Interviewer: The target is a DUF306 domain-containing protein from Aureimonas frigidaquae: MALTLGLAAPLPALAQDGDTSGAAAPVGAWLVQTIEGAPTDAGVETTLVITPGGRASGTGGCNRFNAEAMIDGEQIHFGQAMATRMACQEAAMRQEAGFFAALSNITAWRVLEDGRLELTDAVGQAVLTLTRGQSA

The starting nanobody, numbered sequentially, is: QVKLQESGGGLVQPGESLTLSCAVSVRDFRIGRMGWYRQAPGKQREMVASINNFGYIRYLDSVKGRFTVSRDNTKNTVKLQMNSLKPEDTAIYYCNAPLLVGRKIYVYWGQGTQVTVSS

Predicted complex (target, then binder):
Amino acid sequence: MALTLGLAAPLPALAQDGDTSGAAAPVGAWLVQTIEGAPTDAGVETTLVITPGGRASGTGGCNRFNAEAMIDGEQIHFGQAMATRMACQEAAMRQEAGFFAALSNITAWRVLEDGRLELTDAVGQAVLTLTRGQSA
Amino acid sequence: QVKLQESGGGLVQPGESLTLSCAVSVRDFRIGRMGWYRQAPGKQREMVASINNFGYIRYLDSVKGRFTVSRDNTKNTVKLQMNSLKPEDTAIYYCNAPLLVGRKIYVYWGQGTQVTVSS
């Protein structure tokens, strides 16, 4: 049926910002599925990249952000997010505000049996549920 | 050597108030999100109120408007003012504090203080 086009160009520079390819959780490039138990809006993407060097970055839904992401075993601490100040549609702005608030509530992490990442509070209640996003 | 010193629990009547206090016995260390968690018999421990090092506060919905958490970063103390107490607030209340030291996070829990609201 399908003919294979054997021409694949290598993707340059995919690993430029603190390579998370093949890294163990919570390091990785993640796509947020739920924020405080509520699913993200289908039209609004929220992403979180956690690097081994202890940084977090991505988009909250509208703006790009950066924060400290200090990891020690099953513990994690996010610093205050520093974000750009673009205006977007209301759904994106609401989701982003909820995401930045949720980051400040996180103290721990675990990986679910299906491979998703959960970022939790101190008693293991999920604050964010995430899937692997871009794996390069 | 880190200690969390909790105080302020007790037995009260419905509608009365208590103030819980927790002091962390360290200086010159970053302390992350501090807060109060409670466990009633037969239930899982749940977040009641917490406050991070930048002042962002989270409350359990059932205590909003009745409880107030505050934090003094110079004394490394977190307090919980509990007003309009109800029998369902009866639980052991625990203080939690994570210390951020270099690249390590050391999590401490207090031993708990009992709050009993007569039914």
């Amino acid at each position: 049926m399908a003919l294979t086009l054997g021409l694949a160009a290598p993707l340059p520079a995919l690993a430029q910002d603190g390579d998370t390819s093949g890294a163990a959780a919570p390091v990785g490039a993640w796509l947020v599925q739920t924020i405080e138990g509520a699913p993200t809006d289908a039209g609004v993407e929220t992403t979180l990249v956690i690097t081994p060097g202890g940084r977090a970055s991505g988009t909250g839904g509208c703006n790009r952000f950066n924060a400290e992401a200090m990891i020690d075993g099953e513990q994690i601490h996010f610093g205050q997010a520093m974000a750009t100040r673009m205006a977007c549609q209301e759904a994106a702005m609401r989701q982003e505000a909820g995401f930045f608030a949720a980051l400040s509530n996180i103290t721990a992490w675990r990986v679910l049996e299906d491979g998703r990442l959960e970022l939790t509070d101190a008693v293991g209640q999920a604050v964010l549920t995430l899937t692997r996003g871009q794996s390069a | 050597q880190v200690k969390l010193q909790e105080s302020g629990g007790g037995l009260v009547q419905p509608g009365e108030s208590l103030t819980l206090s927790c002091a962390v016995s360290v200086r010159d260390f970053r302390i992350g999100r501090m807060g109060w968690y409670r466990q009633a018999p037969g239930k899982q421990r749940e977040m009641v109120a917490s406050i991070n090092n930048f002042g962002y506060i989270r409350y359990l919905d059932s205590v909003k408007g009745r409880f107030t958490v505050s934090r003094d970063n110079t004394k490394n103390t977190v307090k919980l003012q509990m007003n309009s107490l109800k029998p369902e607030d009866t639980a052991i209340y625990y203080c939690n504090a994570p210390l951020l030291v270099g690249r390590k996070i050391y999590v401490y829990w207090g031993q708990g203080t009992q709050v009993t609201v007569s039914s």

Designer: All structures and outcomes here are computed predictions and may not reflect real binding.

Interviewer: The first trial is p.Lys104Arg, in the binder's CDR3, where lysine forms a salt bridge with target Asp72. What is the expected affinity change?

Designer: A large decrease, with no reliable binding pose. Arginine keeps the charge, so the cause is unclear. The starting design remains the reference.

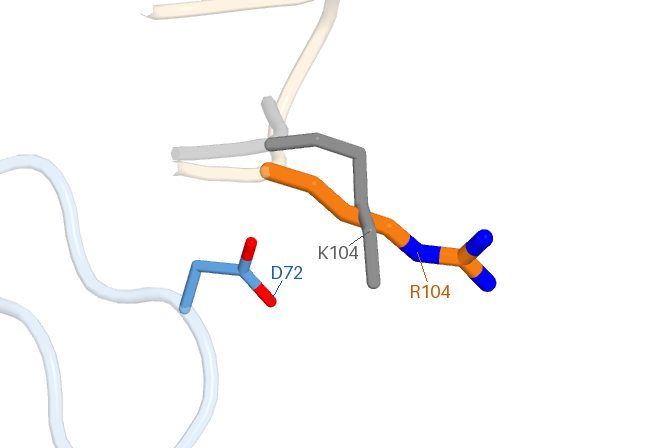
p.Lys104Arg overlaid on the earlier pose near Asp72, with the old side chain gray, the new one orange and target residues blue. The close-ups each come from a single predicted structure, whose polar contacts are dashed; a bond that most other predictions lack is treated as absent in the text.

Interviewer: In CDR2, Phe54 rests against target Gln80. Is predicted binding lower or higher after p.Phe54Tyr?

Designer: Higher, making this the reference. Tyrosine touches target Gly79 as well as Gln80; a ring with a polar tip plausibly suits this loop.

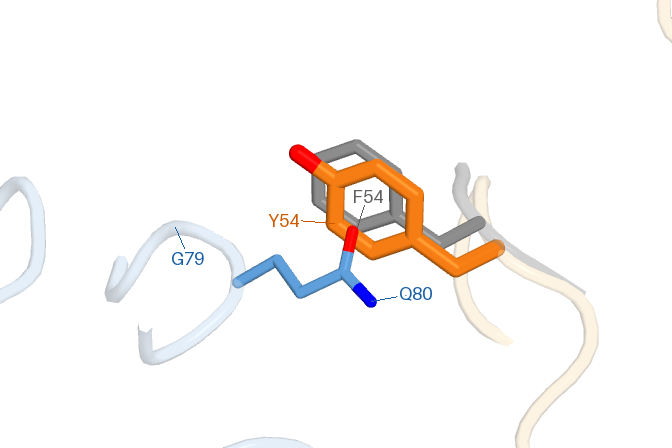
p.Phe54Tyr beside target Gly79 and Gln80.

Interviewer: Next come p.Arg58Tyr and p.Gly102Leu together. CDR2's Arg58 forms salt bridges with target Glu36 and Asp121 and touches Asn105; CDR3's Gly102 grazes target Met70. Is modelled binding tighter or looser?

Designer: Far looser, with no dependable pose. Losing the salt bridges could be responsible, but so could the added bulk of leucine.

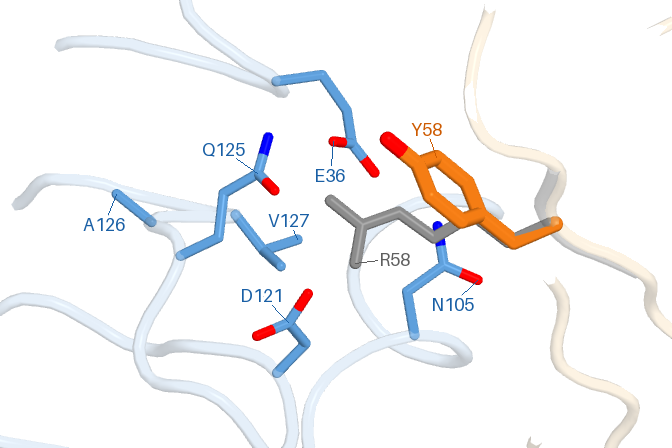
p.Arg58Tyr overlaid on the earlier pose near target Glu36, Asn105 and Asp121.

Interviewer: Does p.Arg58Asn alone, at that same site, weaken or strengthen predicted binding?

Designer: It weakens it greatly, and the pose is again uncertain. Short, neutral asparagine presumably cannot replace arginine's reach and charge beside two acidic target residues.

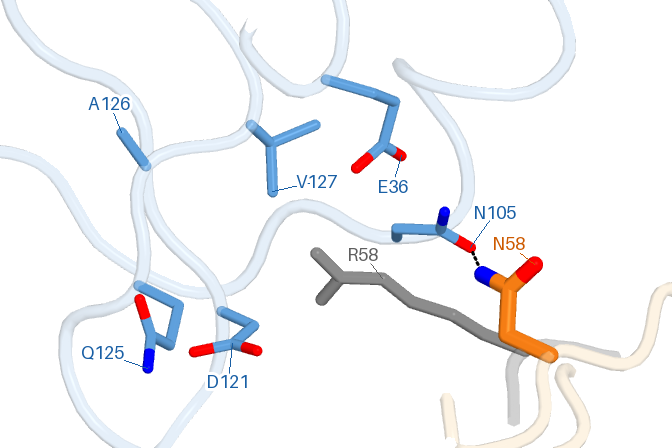
p.Arg58Asn near target Glu36, Asn105 and Asp121.

Interviewer: Suppose p.Arg33Ile were introduced with p.Lys104Arg. CDR1's Arg33 hydrogen-bonds to target Ser104 and Asn105 and lies against Asn105 and Thr107; binder Lys104 pairs with target Asp72. What would happen?

Designer: Binding would likely improve, and both mutations enter the reference. Ile33 loses the hydrogen bonds but keeps the packing, while Arg104 retains the salt bridge. Since p.Lys104Arg fares badly alone, isoleucine may be the helpful part, but it is never tested separately.

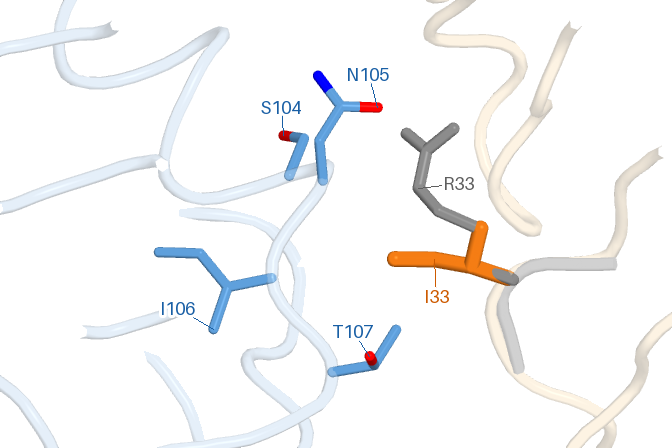
p.Arg33Ile beside target Ser104, Asn105 and Thr107.

Interviewer: CDR1's Arg30 makes a salt bridge with target Glu68. What affinity change is expected for p.Arg30Ser?

Designer: A large decrease. Serine finds no lasting contact and the pose shifts: binder Arg104 gains target Glu74 and Gln75, but Ile33, Tyr37 and Arg45 lose packing on target Thr107, Ala122 and Val123, respectively. The original bridge probably helps orient the binder.

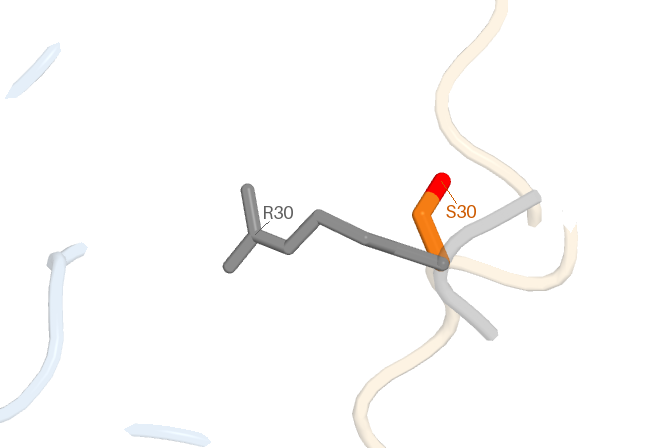
p.Arg30Ser with the old binder overlaid on the new pose and no target residue near enough to draw.

Interviewer: Is predicted binding lower or higher after p.Arg104His, which replaces the binder's salt-bridge partner for target Asp72?

Designer: Essentially the same, so the reference keeps arginine. Histidine hydrogen-bonds to Asp72 instead, suggesting that a full positive charge is optional here.

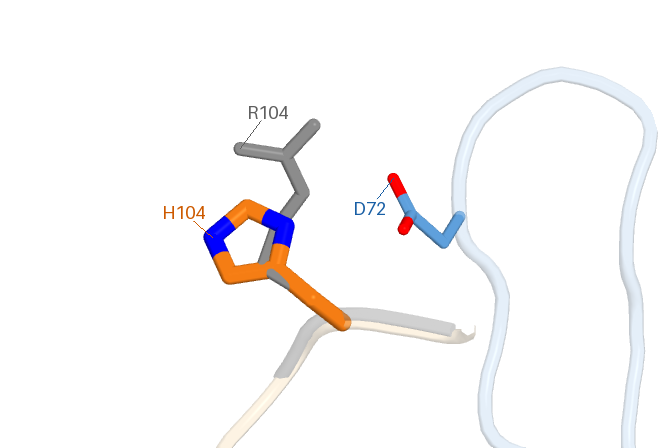
p.Arg104His beside target Asp72.

Interviewer: Now p.Ser50Arg with p.Arg103Lys. CDR2's Ser50 brushes target Asn105, and CDR3's Arg103 lightly contacts target Met70, Ile71 and Asp72. Does the model suggest tighter or looser binding?

Designer: Much looser, without a trustworthy pose. Arginine may be too large for serine's place, though the two effects cannot be separated.

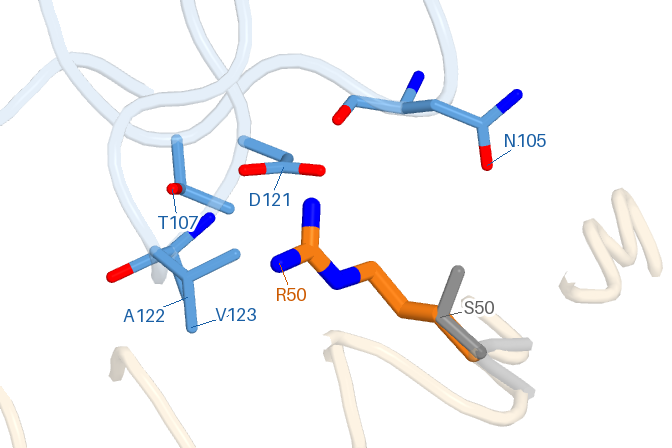
p.Ser50Arg overlaid on the earlier pose near target Asn105, Thr107 and Asp121.

Interviewer: The mutations p.Arg30Asn and p.Arg58Leu replace the binder arginines that pair with target Glu68 and with Glu36 and Asp121. Do they weaken or strengthen predicted binding?

Designer: They weaken it sharply, and no convincing pose emerges. Both charges disappear, and the result agrees with the earlier single mutations at each position.

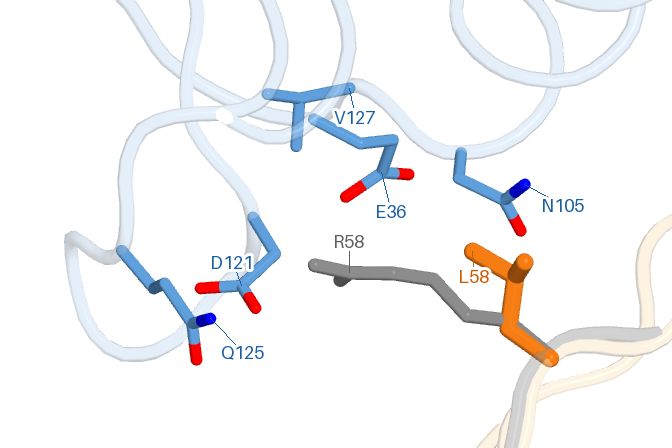
p.Arg58Leu overlaid on the earlier pose near target Glu36, Asn105 and Asp121.

Interviewer: Binder Tyr54 lies against target Gly79 and Gln80. What would p.Tyr54Trp do to binding?

Designer: Probably very little, so tyrosine stays. Tryptophan covers the same two residues; its larger ring apparently fits without adding much.

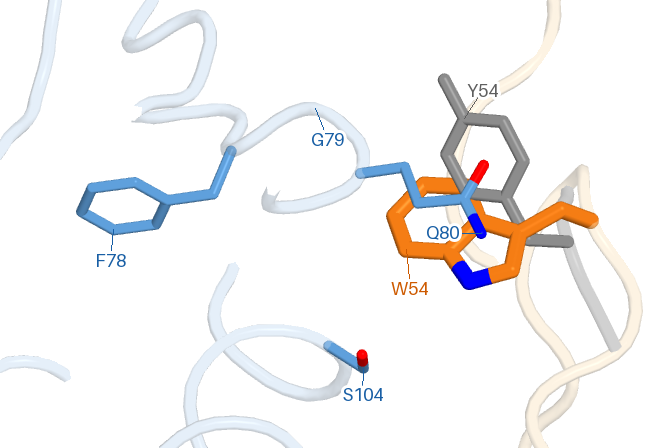
p.Tyr54Trp beside target Gly79 and Gln80.

Interviewer: And the expected affinity change for p.Tyr54Lys, facing the same target loop?

Designer: A steep decrease, with no reliable pose. The loop seems to prefer a flat aromatic face to a flexible, charged chain.

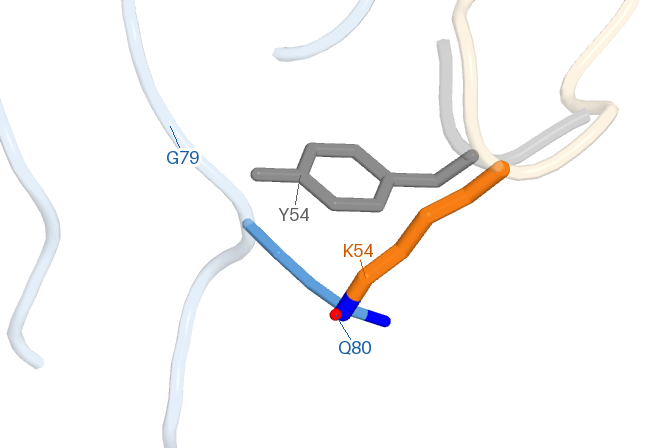
p.Tyr54Lys overlaid on the earlier pose near target Gly79 and Gln80.

Interviewer: CDR2's Asn52 hydrogen-bonds to the backbone of target Ser104, while CDR3's Val101 has no consistent target contact. Is predicted binding lower or higher after p.Asn52Ala with p.Val101Arg?

Designer: Higher, and both join the reference. Ala52 only skims target Ser104, and Arg101 also lacks a regular partner. Binder Tyr54 now reaches target Ser104, while Ile33 leaves target Thr107. Alanine may make room for the ring, but neither mutation can be credited alone.

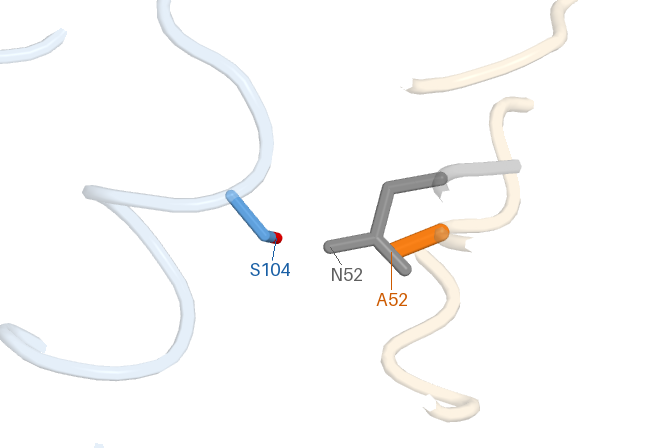
p.Asn52Ala beside target Ser104.

Interviewer: In CDR3, Leu100 sits against target Met70 and His77, and Val107 against target Gln75. With p.Leu100Phe and p.Val107Asn, is modelled binding tighter or looser than the reference's?

Designer: Far looser. Phe100 keeps both contacts, but Asn107 hardly reaches Gln75. Binder Ile105 loses target Ile76 and gains His77 and a backbone hydrogen bond to Gln75, while Pro98 also meets His77. The loop may fit less well, though these contacts don't explain so large a drop.

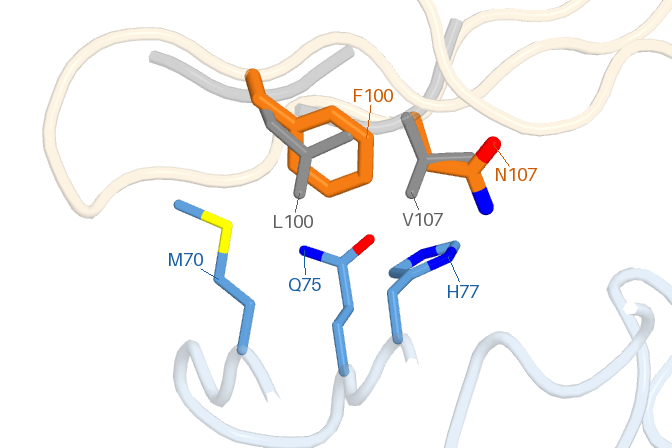
p.Leu100Phe and p.Val107Asn near target Met70, Gln75 and His77.

Interviewer: Binder Ile33 rests on target Asn105. Does p.Ile33Lys weaken or strengthen predicted binding?

Designer: It weakens it greatly. Lysine touches and hydrogen-bonds to target Ser104 and Asn105, much like the original arginine, but binder Ser50 loses a hydrogen bond to Asn105 and Val107 leaves target Gln75. A compact nonpolar side chain may fit better here; new hydrogen bonds need not pay for the water and partners they displace.

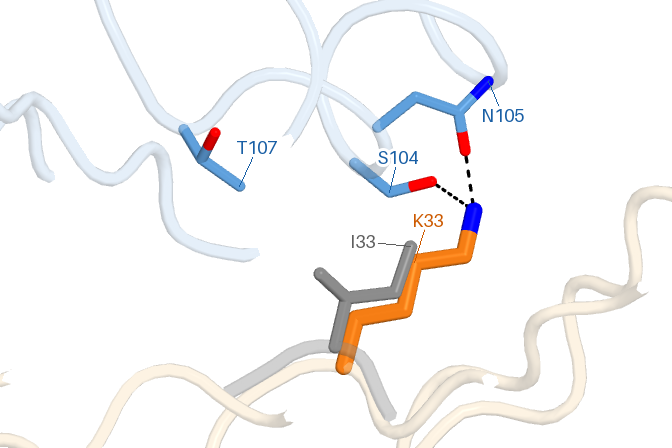
p.Ile33Lys beside target Ser104, Asn105 and Thr107.

Interviewer: CDR3's Pro98 only just reaches target Thr107. Suppose p.Pro98Val were introduced. What would happen to binding?

Designer: It would likely improve, giving a new reference. Valine's own contact is equally faint. Elsewhere, binder Ile33 meets target His77, Ser50 settles against target Asn105, and Tyr37 hydrogen-bonds to target Ala122's backbone, although Leu100 and Val107 lose target Met70 and Gln75. Removing proline's backbone constraint may let the binder reseat itself.

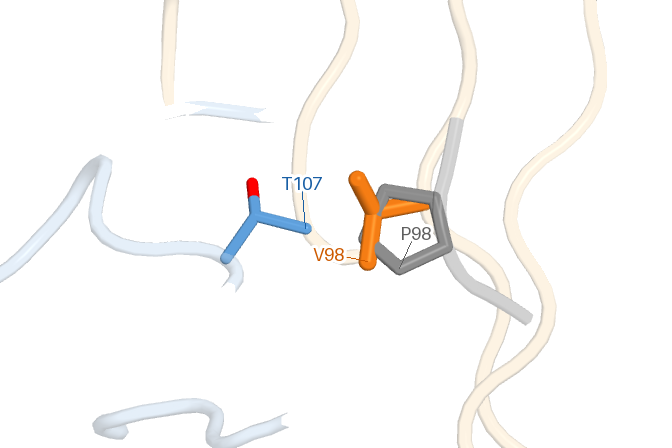
p.Pro98Val near target Thr107.

Interviewer: Which design is best overall?

Designer: That last one, predicted to bind far better than the start, with a confidently modelled interface. It carries p.Arg33Ile, p.Asn52Ala, p.Phe54Tyr, p.Pro98Val, p.Val101Arg and p.Lys104Arg: QVKLQESGGGLVQPGESLTLSCAVSVRDFRIGIMGWYRQAPGKQREMVASIANYGYIRYLDSVKGRFTVSRDNTKNTVKLQMNSLKPEDTAIYYCNAVLLRGRRIYVYWGQGTQVTVSS

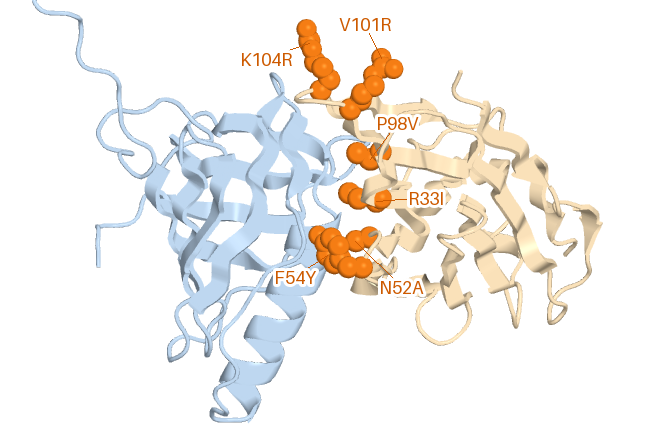
The final complex, with the target pale blue, the binder pale orange and side chains changed from the start as orange spheres.

Interviewer: What does this target want from a binder?

Designer: The predictions favor arginines at binder positions 30 and 58, facing target Glu68 and Glu36. They favor tyrosine or tryptophan at 54 against target Gly79 and Gln80, isoleucine at 33 against target His77 and Asn105, and arginine or histidine at 104 for target Asp72. Valine at 98 seems to help indirectly.

Around target Ser104 and Asn105, the best model uses small binder residues at 50 and 52, alongside Tyr56. Binder Leu100 and Ile105 cover the target strands around His77, and framework Tyr37, Arg45 and Trp109 cover the target's Ala122–Val123 loop, though none of these is varied alone.

The predictions argue against neutral replacements at binder positions 30 and 58, lysine at 33 or 54 and, less certainly, extra bulk at 50, 100 or 102.